# Sequence variants of a minibinder against ribosomal RNA large subunit methyltransferase H

The target is ribosomal RNA large subunit methyltransferase H from Spiroplasma.

Target sequence: MDIKLLVIGNLDKPFLQTGCQLYLERIKMYSKIDVIEIKELVNQPINVLKQNQTKLMIEKLAKSYPDYYKVLLDINGQQIASEQLSAMISEIQTYRQGKLLFIIGPSHGFSEEIRSKVNKIISFGAITLPHQLCRLILLEQVYRAFTIINNEKYHK

Starting binder sequence: DIVAYLKMVLKIKFEVLEHIFEIKVELFEELKEAKNDEDEDPKDQKRRIKRTKRQIREVKQQIIDNRAMIRQMQRMLRRQQRIRRAAQ

The predicted pose of the binder on its target:
Amino acid sequence: MDIKLLVIGNLDKPFLQTGCQLYLERIKMYSKIDVIEIKELVNQPINVLKQNQTKLMIEKLAKSYPDYYKVLLDINGQQIASEQLSAMISEIQTYRQGKLLFIIGPSHGFSEEIRSKVNKIISFGAITLPHQLCRLILLEQVYRAFTIINNEKYHK
Amino acid sequence: DIVAYLKMVLKIKFEVLEHIFEIKVELFEELKEAKNDEDEDPKDQKRRIKRTKRQIREVKQQIIDNRAMIRQMQRMLRRQQRIRRAAQ
Repeated sequence: MDIKLLVIGNLDKPFLQTGCQLYLERIKMYSKIDVIEIKELVNQPINVLKQNQTKLMIEKLAKSYPDYYKVLLDINGQQIASEQLSAMISEIQTYRQGKLLFIIGPSHGFSEEIRSKVNKIISFGAITLPHQLCRLILLEQVYRAFTIINNEKYHK
Repeated sequence: DIVAYLKMVLKIKFEVLEHIFEIKVELFEELKEAKNDEDEDPKDQKRRIKRTKRQIREVKQQIIDNRAMIRQMQRMLRRQQRIRRAAQ
């Protein structure tokens, strides 16, 4: 299993860094996982920032990760339960060579163009949270999905 | 459901808090070991003690910061629960 996490920006709170590292180390017991931080574009009108950030992400996806199953986290995505995430990961491991890529955009999101460049768009909840906290949540949910796949007691 | 979502986020933050507390315990044990190491050069021992004490201060600050966010989210959760009850 080979997981990539492409995120815009970095973690600026040490407790978030500690929390994300916790779940990264736990996930590494089940899968290769790499976090790729892409620099957030700034100092431009929001519409220009969204378009340019999206174009750069699309280019990177096409050049670096053409054979990865691509999952975008977006508030308007399909809300999924932990069991549904575990089923998706298990399917990718079985039928897609275990190549999975998650994408977390900047705070203002991507332009609509990205939707045609990913395989699935998901959400864990209906409320907007800081995108750095979304990274923590995603990593915990990926770990939880592996515990479900392996019948471990972490998931109740 | 916003209430269920906030509960999930709080559970994750409490788990992170528990992990930070475990790190703090490990650092106190390291400090005890550094103070009692009879074989270590005194200069290296002093540096190890100073470094470990700094790491303990940093972890304590992480606990404070994470708790502040937990309290903020607990207030949000209580507000949403009151809204739900008032709509019943």

All structures and effects on binding described here are computed rather than measured, and reflect how a structure prediction model judges the interface.

1. Checked in silico, mutation of binder methionine 73 to isoleucine looks like an upgrade. Both side chains, on helix 2, only graze target Leu133, but new contacts appear elsewhere: binder Val9, Ile20 and Met69 meet target Leu129, Phe15 and Leu133, respectively. The benefit may therefore come indirectly, from closer seating of the helices. This mutant becomes the parent sequence.

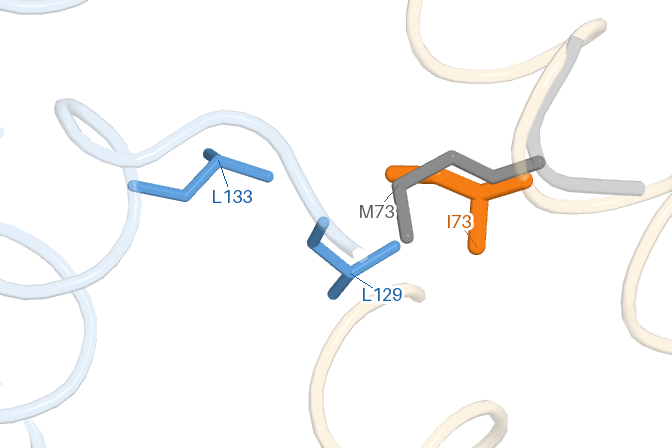
Methionine 73 to isoleucine beside target Leu129 and Leu133, with the old side chain in gray, the new in orange and target residues in blue. Each close-up shows one of several predicted models, with close polar atoms joined by dashes; a bond that most other predictions lack is treated as absent in the text.

2. On mutation of tyrosine 5 to glycine, predicted binding falls sharply. The tyrosine, on helix 1, lies against Phe124, Gly125, Ile127 and Leu129 of a target loop, whereas the mutant cannot be placed reliably on the target. Glycine probably both forfeits this packing and loosens the helix. The parent sequence is kept.

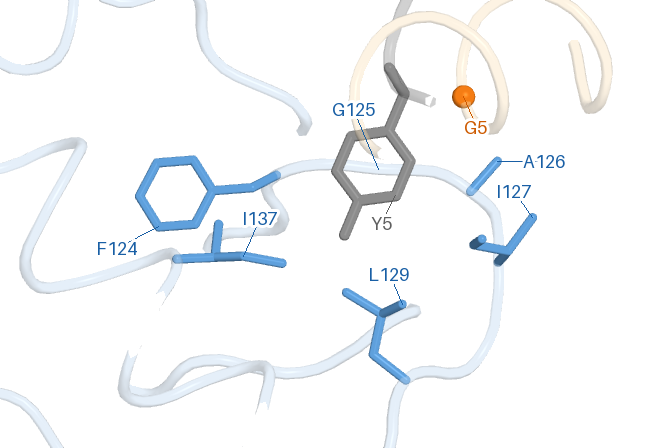
Tyrosine 5 to glycine, with target Phe124, Gly125, Ile127 and Leu129.

3. Glutamine 62 to tyrosine, together with aspartate 65 to isoleucine, can be regarded as a large downgrade to modelled binding. In the parent sequence both helix 2 residues rest on target Phe15, and Gln62 also contacts target Pro14 and hydrogen bonds to target Thr18. The mutant has no dependable pose. Loss of that bond may contribute, but the two effects cannot be separated, and neither mutation is retained.

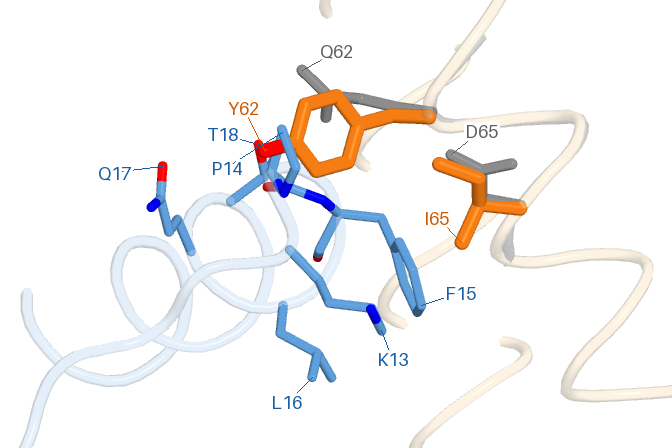
Glutamine 62 to tyrosine and aspartate 65 to isoleucine, overlaid on the parent pose near target Pro14, Phe15 and Thr18.

4. Evaluated computationally, lysine 11 to arginine appears to improve the binder. In the parent sequence this helix 1 lysine makes no persistent target contact. The arginine lies near target Arg144, a like charge, and binder Ile20 loses its packing against target Phe15, so the contacts do not explain the gain. The mutation is carried forward.

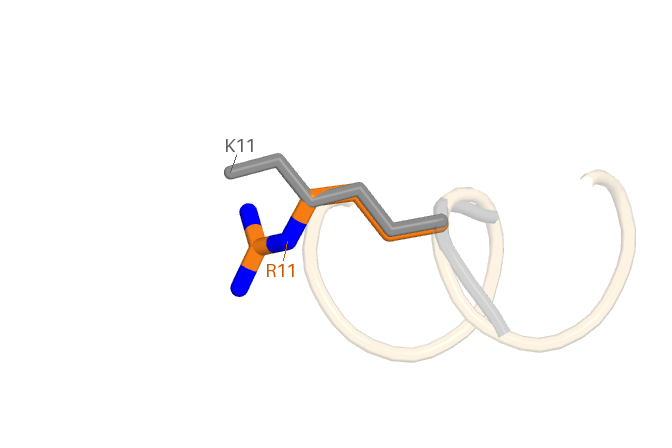
Lysine 11 to arginine, with no target residue near enough to be drawn.

5. With glutamine 62 to leucine, expected binding drops steeply. Leucine is similar in size but lacks the amide that bonds to target Thr18 beside Pro14 and Phe15, and the model finds no convincing placement for the mutant. This suggests that the polar contact matters, and that losing Gln62 could suffice to explain mutant 3. Glutamine stays.

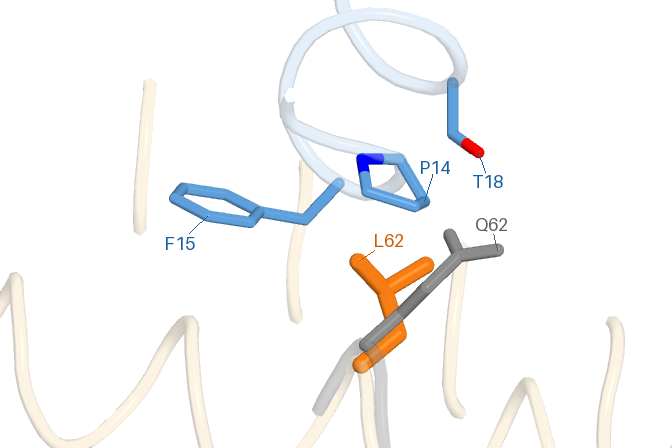
Glutamine 62 to leucine, overlaid on the parent pose near target Pro14, Phe15 and Thr18.

6. Isoleucine 20 to leucine is best read as neutral for predicted binding. The helix 1 isoleucine only brushes target Phe15 and Thr18, while leucine settles more firmly against Thr18. Moving the branch point of this hydrophobic side chain seems to matter little, and the parent sequence is unchanged.

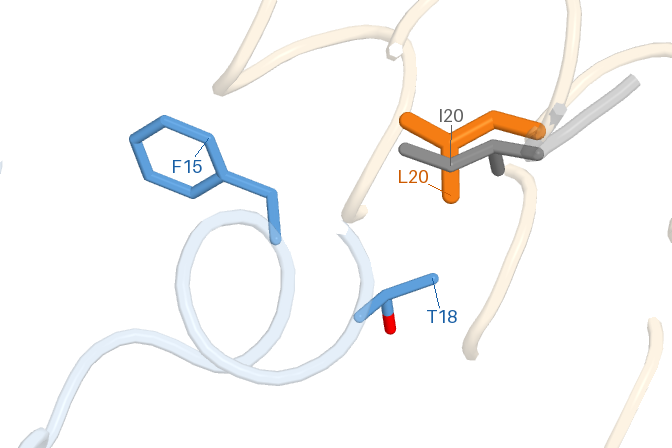
Isoleucine 20 to leucine, with target Phe15 and Thr18.

7. Tested together in silico, isoleucine 2 to proline and lysine 13 to methionine look like an improvement. Pro2 preserves the contact with target Ile127 and sits at the start of helix 1, where proline is readily tolerated. Binder Lys13 only skims target Phe15, Leu16, Leu133 and Leu136, whereas methionine nestles against Phe15 and Leu133. Binder Leu6 gains target Ile127, binder Met76 loses it, and binder Ile20 gains target Phe15 and Thr18. An uncharged residue 13 plausibly suits this hydrophobic patch, although neither mutation is tested alone. Both enter the parent sequence.

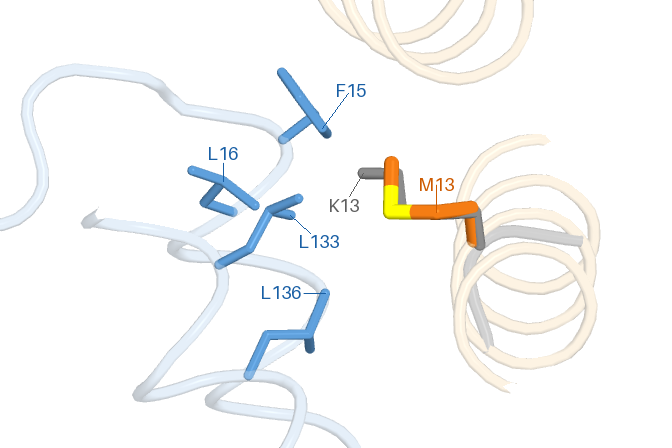
Lysine 13 to methionine, with target Phe15, Leu16, Leu133 and Leu136.

8. For glutamate 15 to lysine, computed binding stays about level. The helix 1 glutamate hydrogen bonds to target Tyr23 and Tyr154 and forms a salt bridge with target Arg26. Lysine keeps only a glancing contact with Tyr23, from which binder Ile12 also withdraws. Relief of repulsion from target Glu140 might offset these losses, or the polar network may contribute little. The mutation is not adopted.

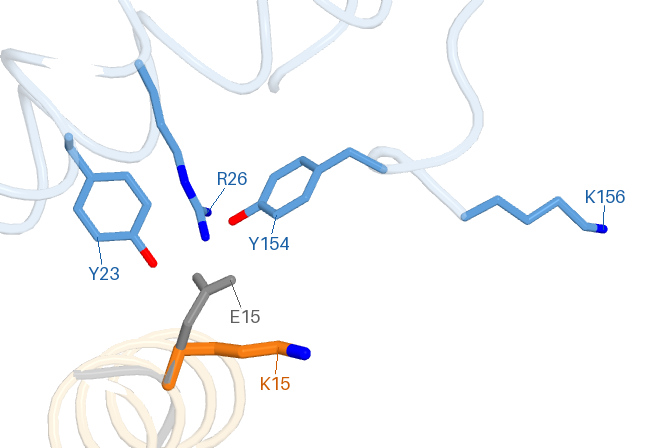
Glutamate 15 to lysine, with target Tyr23, Arg26, Tyr154 and Lys156.

9. Methionine 69 to leucine amounts to a neutral mutation in the model. This helix 2 position stays against target Phe15 and exchanges target Pro130 for Leu133, while binder Ile20 loses target Thr18. One hydrophobic contact apparently substitutes for another, and the parent sequence keeps methionine.

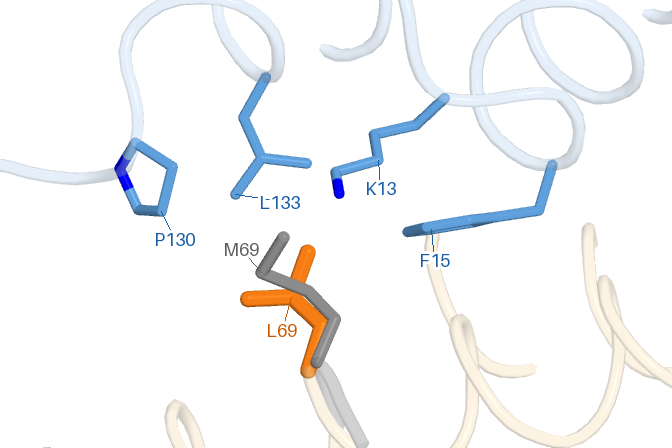
Methionine 69 to leucine, with target Phe15, Pro130 and Leu133.

10. Assessed computationally, methionine 13 to leucine with glutamine 81 to glutamate makes little difference. Leucine trades methionine's packing against target Phe15 and Leu133 for light contact with these and Leu136. Binder position 81, on helix 2, has no lasting target contact in either form. Unless the mutations offset each other, hydrophobic character at position 13 may matter more than exact fit. Neither is kept.

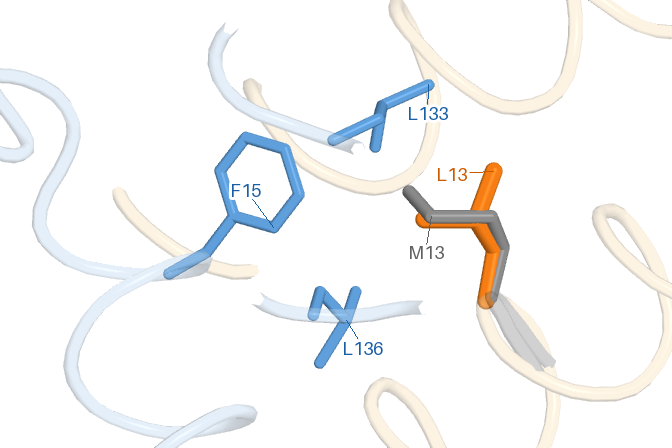
Methionine 13 to leucine, with target Phe15, Leu133 and Leu136.

11. After mutation of methionine 76 to isoleucine, predicted binding holds steady. Methionine reaches from helix 2 to target Leu129, while the shorter isoleucine only grazes target Ile127 and Leu129. Binder Leu6 shifts from Ile127 to Leu129, perhaps compensating, and binder Ile20 loses target Thr18. The parent sequence stands.

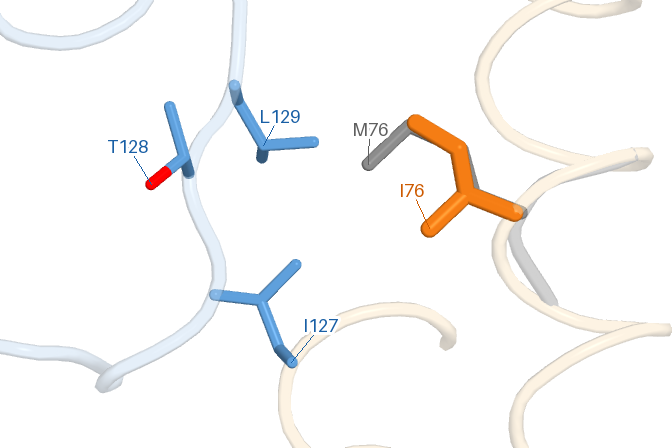
Methionine 76 to isoleucine, with target Ile127, Thr128 and Leu129.

12. Tyrosine 5 to glutamine can be considered neutral for modelled binding. Glutamine still lies against target Phe124, Gly125 and Ile127, gives up Leu129, and adds hydrogen bonds to the target backbone at Ala126 and Ile127. Binder Leu6, Val9 and Ile20 lose some packing. Set beside the glycine mutant, this suggests that the loop needs a side chain able to reach it, though not necessarily an aromatic one. Tyrosine is retained.

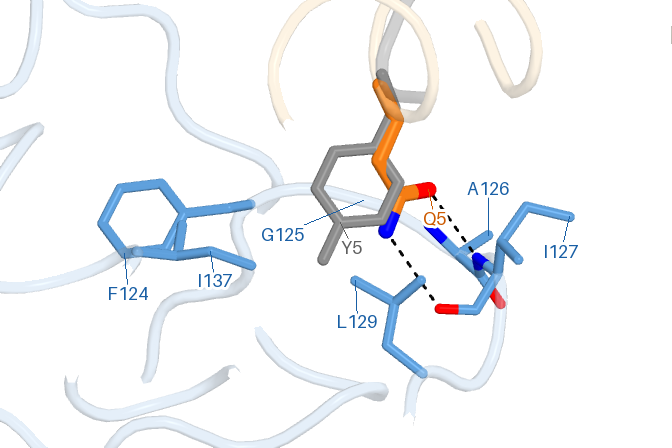
Tyrosine 5 to glutamine, with target Phe124, Gly125, Ala126, Ile127 and Leu129.

13. Examined in silico, methionine 69 to valine looks like an even exchange. As with leucine, contact with target Phe15 persists, target Leu133 replaces Pro130, and binder Ile20 parts from target Thr18. The position seems to accept hydrophobic residues of several sizes. The mutation is not carried forward.

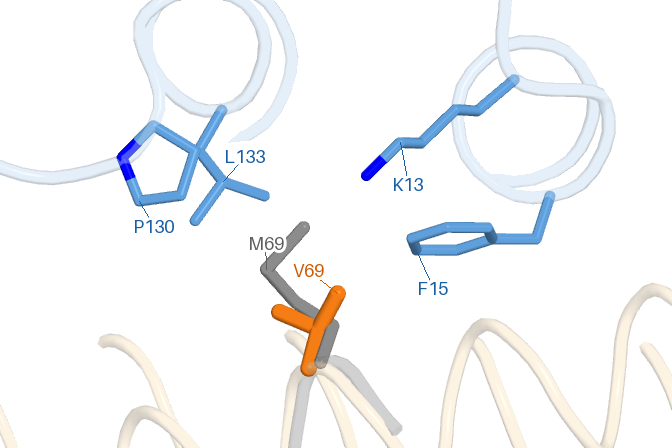
Methionine 69 to valine, with target Phe15, Pro130 and Leu133.

14. With methionine 13 to arginine, predicted binding goes down. Arginine maintains contact with target Phe15 and Leu133 and adds Leu136, while binder Val16 gains target Tyr23 and binder Ile20 loses target Phe15. The cost of placing a charge among nonpolar side chains probably outweighs the added packing, consistent with the gain when lysine is replaced in mutant 7. Methionine stays.

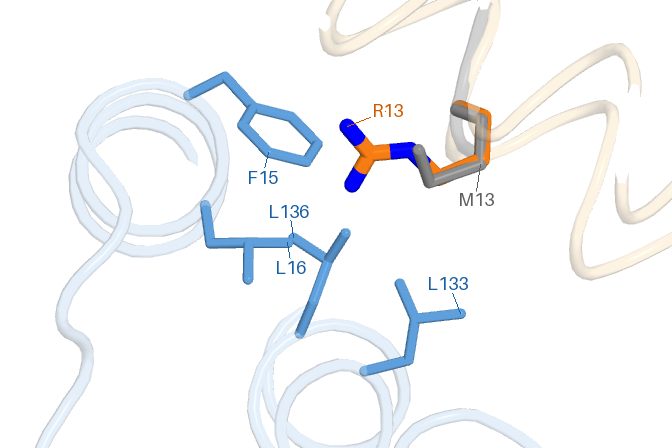
Methionine 13 to arginine, with target Phe15, Leu16, Leu133 and Leu136.

15. Valine 16 to threonine may be viewed as neutral for expected binding. The helix 1 valine sits against target Gly19 and Leu136. Threonine keeps only Gly19, and binder Glu15 loses its packing against target Tyr154. The similar branched shape may be enough to fit over the glycine despite the added hydroxyl. The parent sequence is kept.

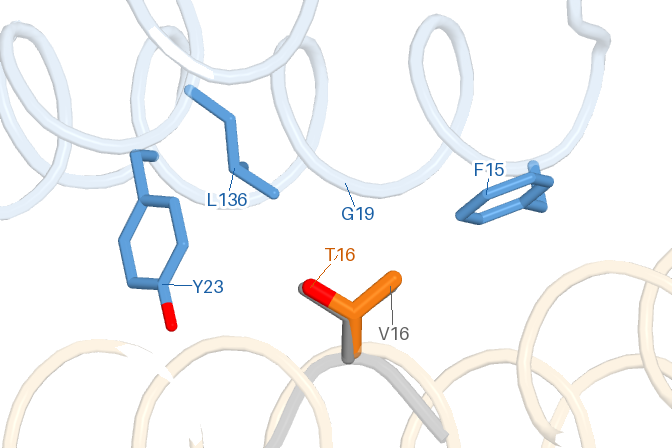
Valine 16 to threonine, with target Phe15, Gly19, Tyr23 and Leu136.

16. Checked by computation, asparagine 66 to alanine appears to change little. Either residue on helix 2 contacts target Phe15, so the amide seems dispensable. Binder Leu6 and Ile20 lose target Ile127 and Thr18, respectively, at no evident cost. Asparagine is retained.

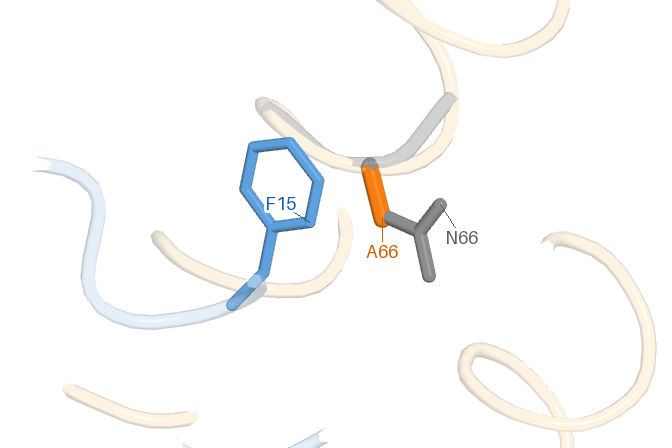
Asparagine 66 to alanine, with target Phe15.

17. For proline 2 to tyrosine, modelled binding remains much the same. Tyrosine preserves proline's contact with target Ile127 and extends to Ala126, but covering more of the loop from the tip of helix 1 seems to add little. The mutation is not adopted.

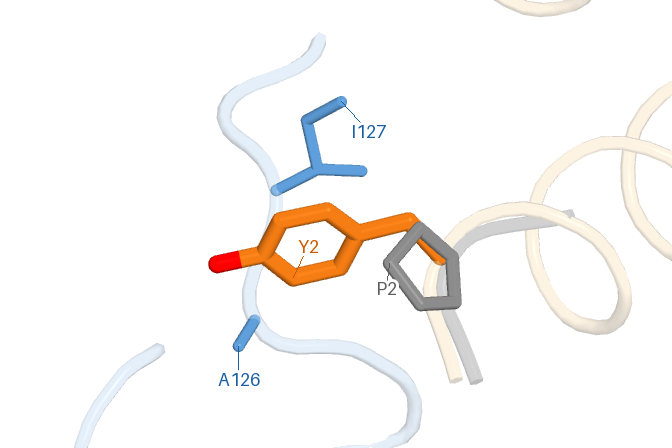
Proline 2 to tyrosine, with target Ala126 and Ile127.

The best design of the series is mutant 7, which combines isoleucine 2 to proline, lysine 11 to arginine, lysine 13 to methionine and methionine 73 to isoleucine. It is predicted to bind far better than the starting sequence, and its interface is modelled with confidence.

Final binder sequence: DPVAYLKMVLRIMFEVLEHIFEIKVELFEELKEAKNDEDEDPKDQKRRIKRTKRQIREVKQQIIDNRAMIRQIQRMLRRQQRIRRAAQ

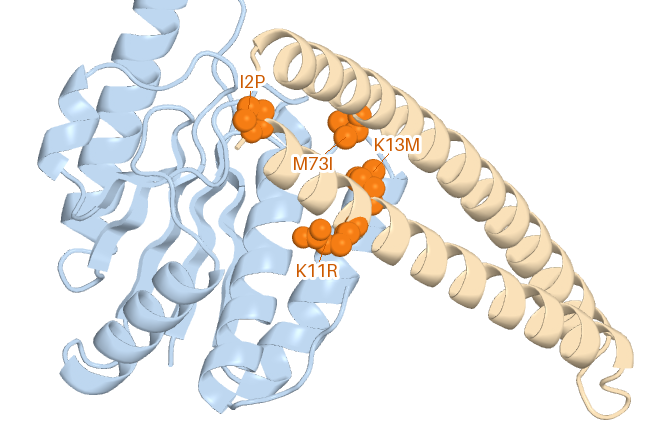
The final complex, with the target in pale blue, the binder in pale orange and side chains that differ from the start as orange spheres.

The predictions favor a binder that covers the target's hydrophobic helical surface at Phe15, Leu133, Leu136 and Ile137, here through binder Val9, Ile12, Met13, Val16, Ile20 and Met69. Of the binder positions tested, 5, 13 and 62 appear most demanding. Position 5 calls for a side chain that reaches the target loop from Phe124 to Leu129, such as tyrosine or glutamine. Position 13 prefers an uncharged hydrophobic residue such as methionine or leucine, and position 62 a glutamine able to hydrogen bond to target Thr18. Binder Ile73 and Arg11 are also favored, although their own contacts do not show why. Binder positions 2, 15, 16, 20, 66, 69 and 76 tolerate the substitutions tried. The predictions argue against glycine at position 5, a positive charge at position 13, and exchanging the amide at position 62 for a hydrophobic side chain.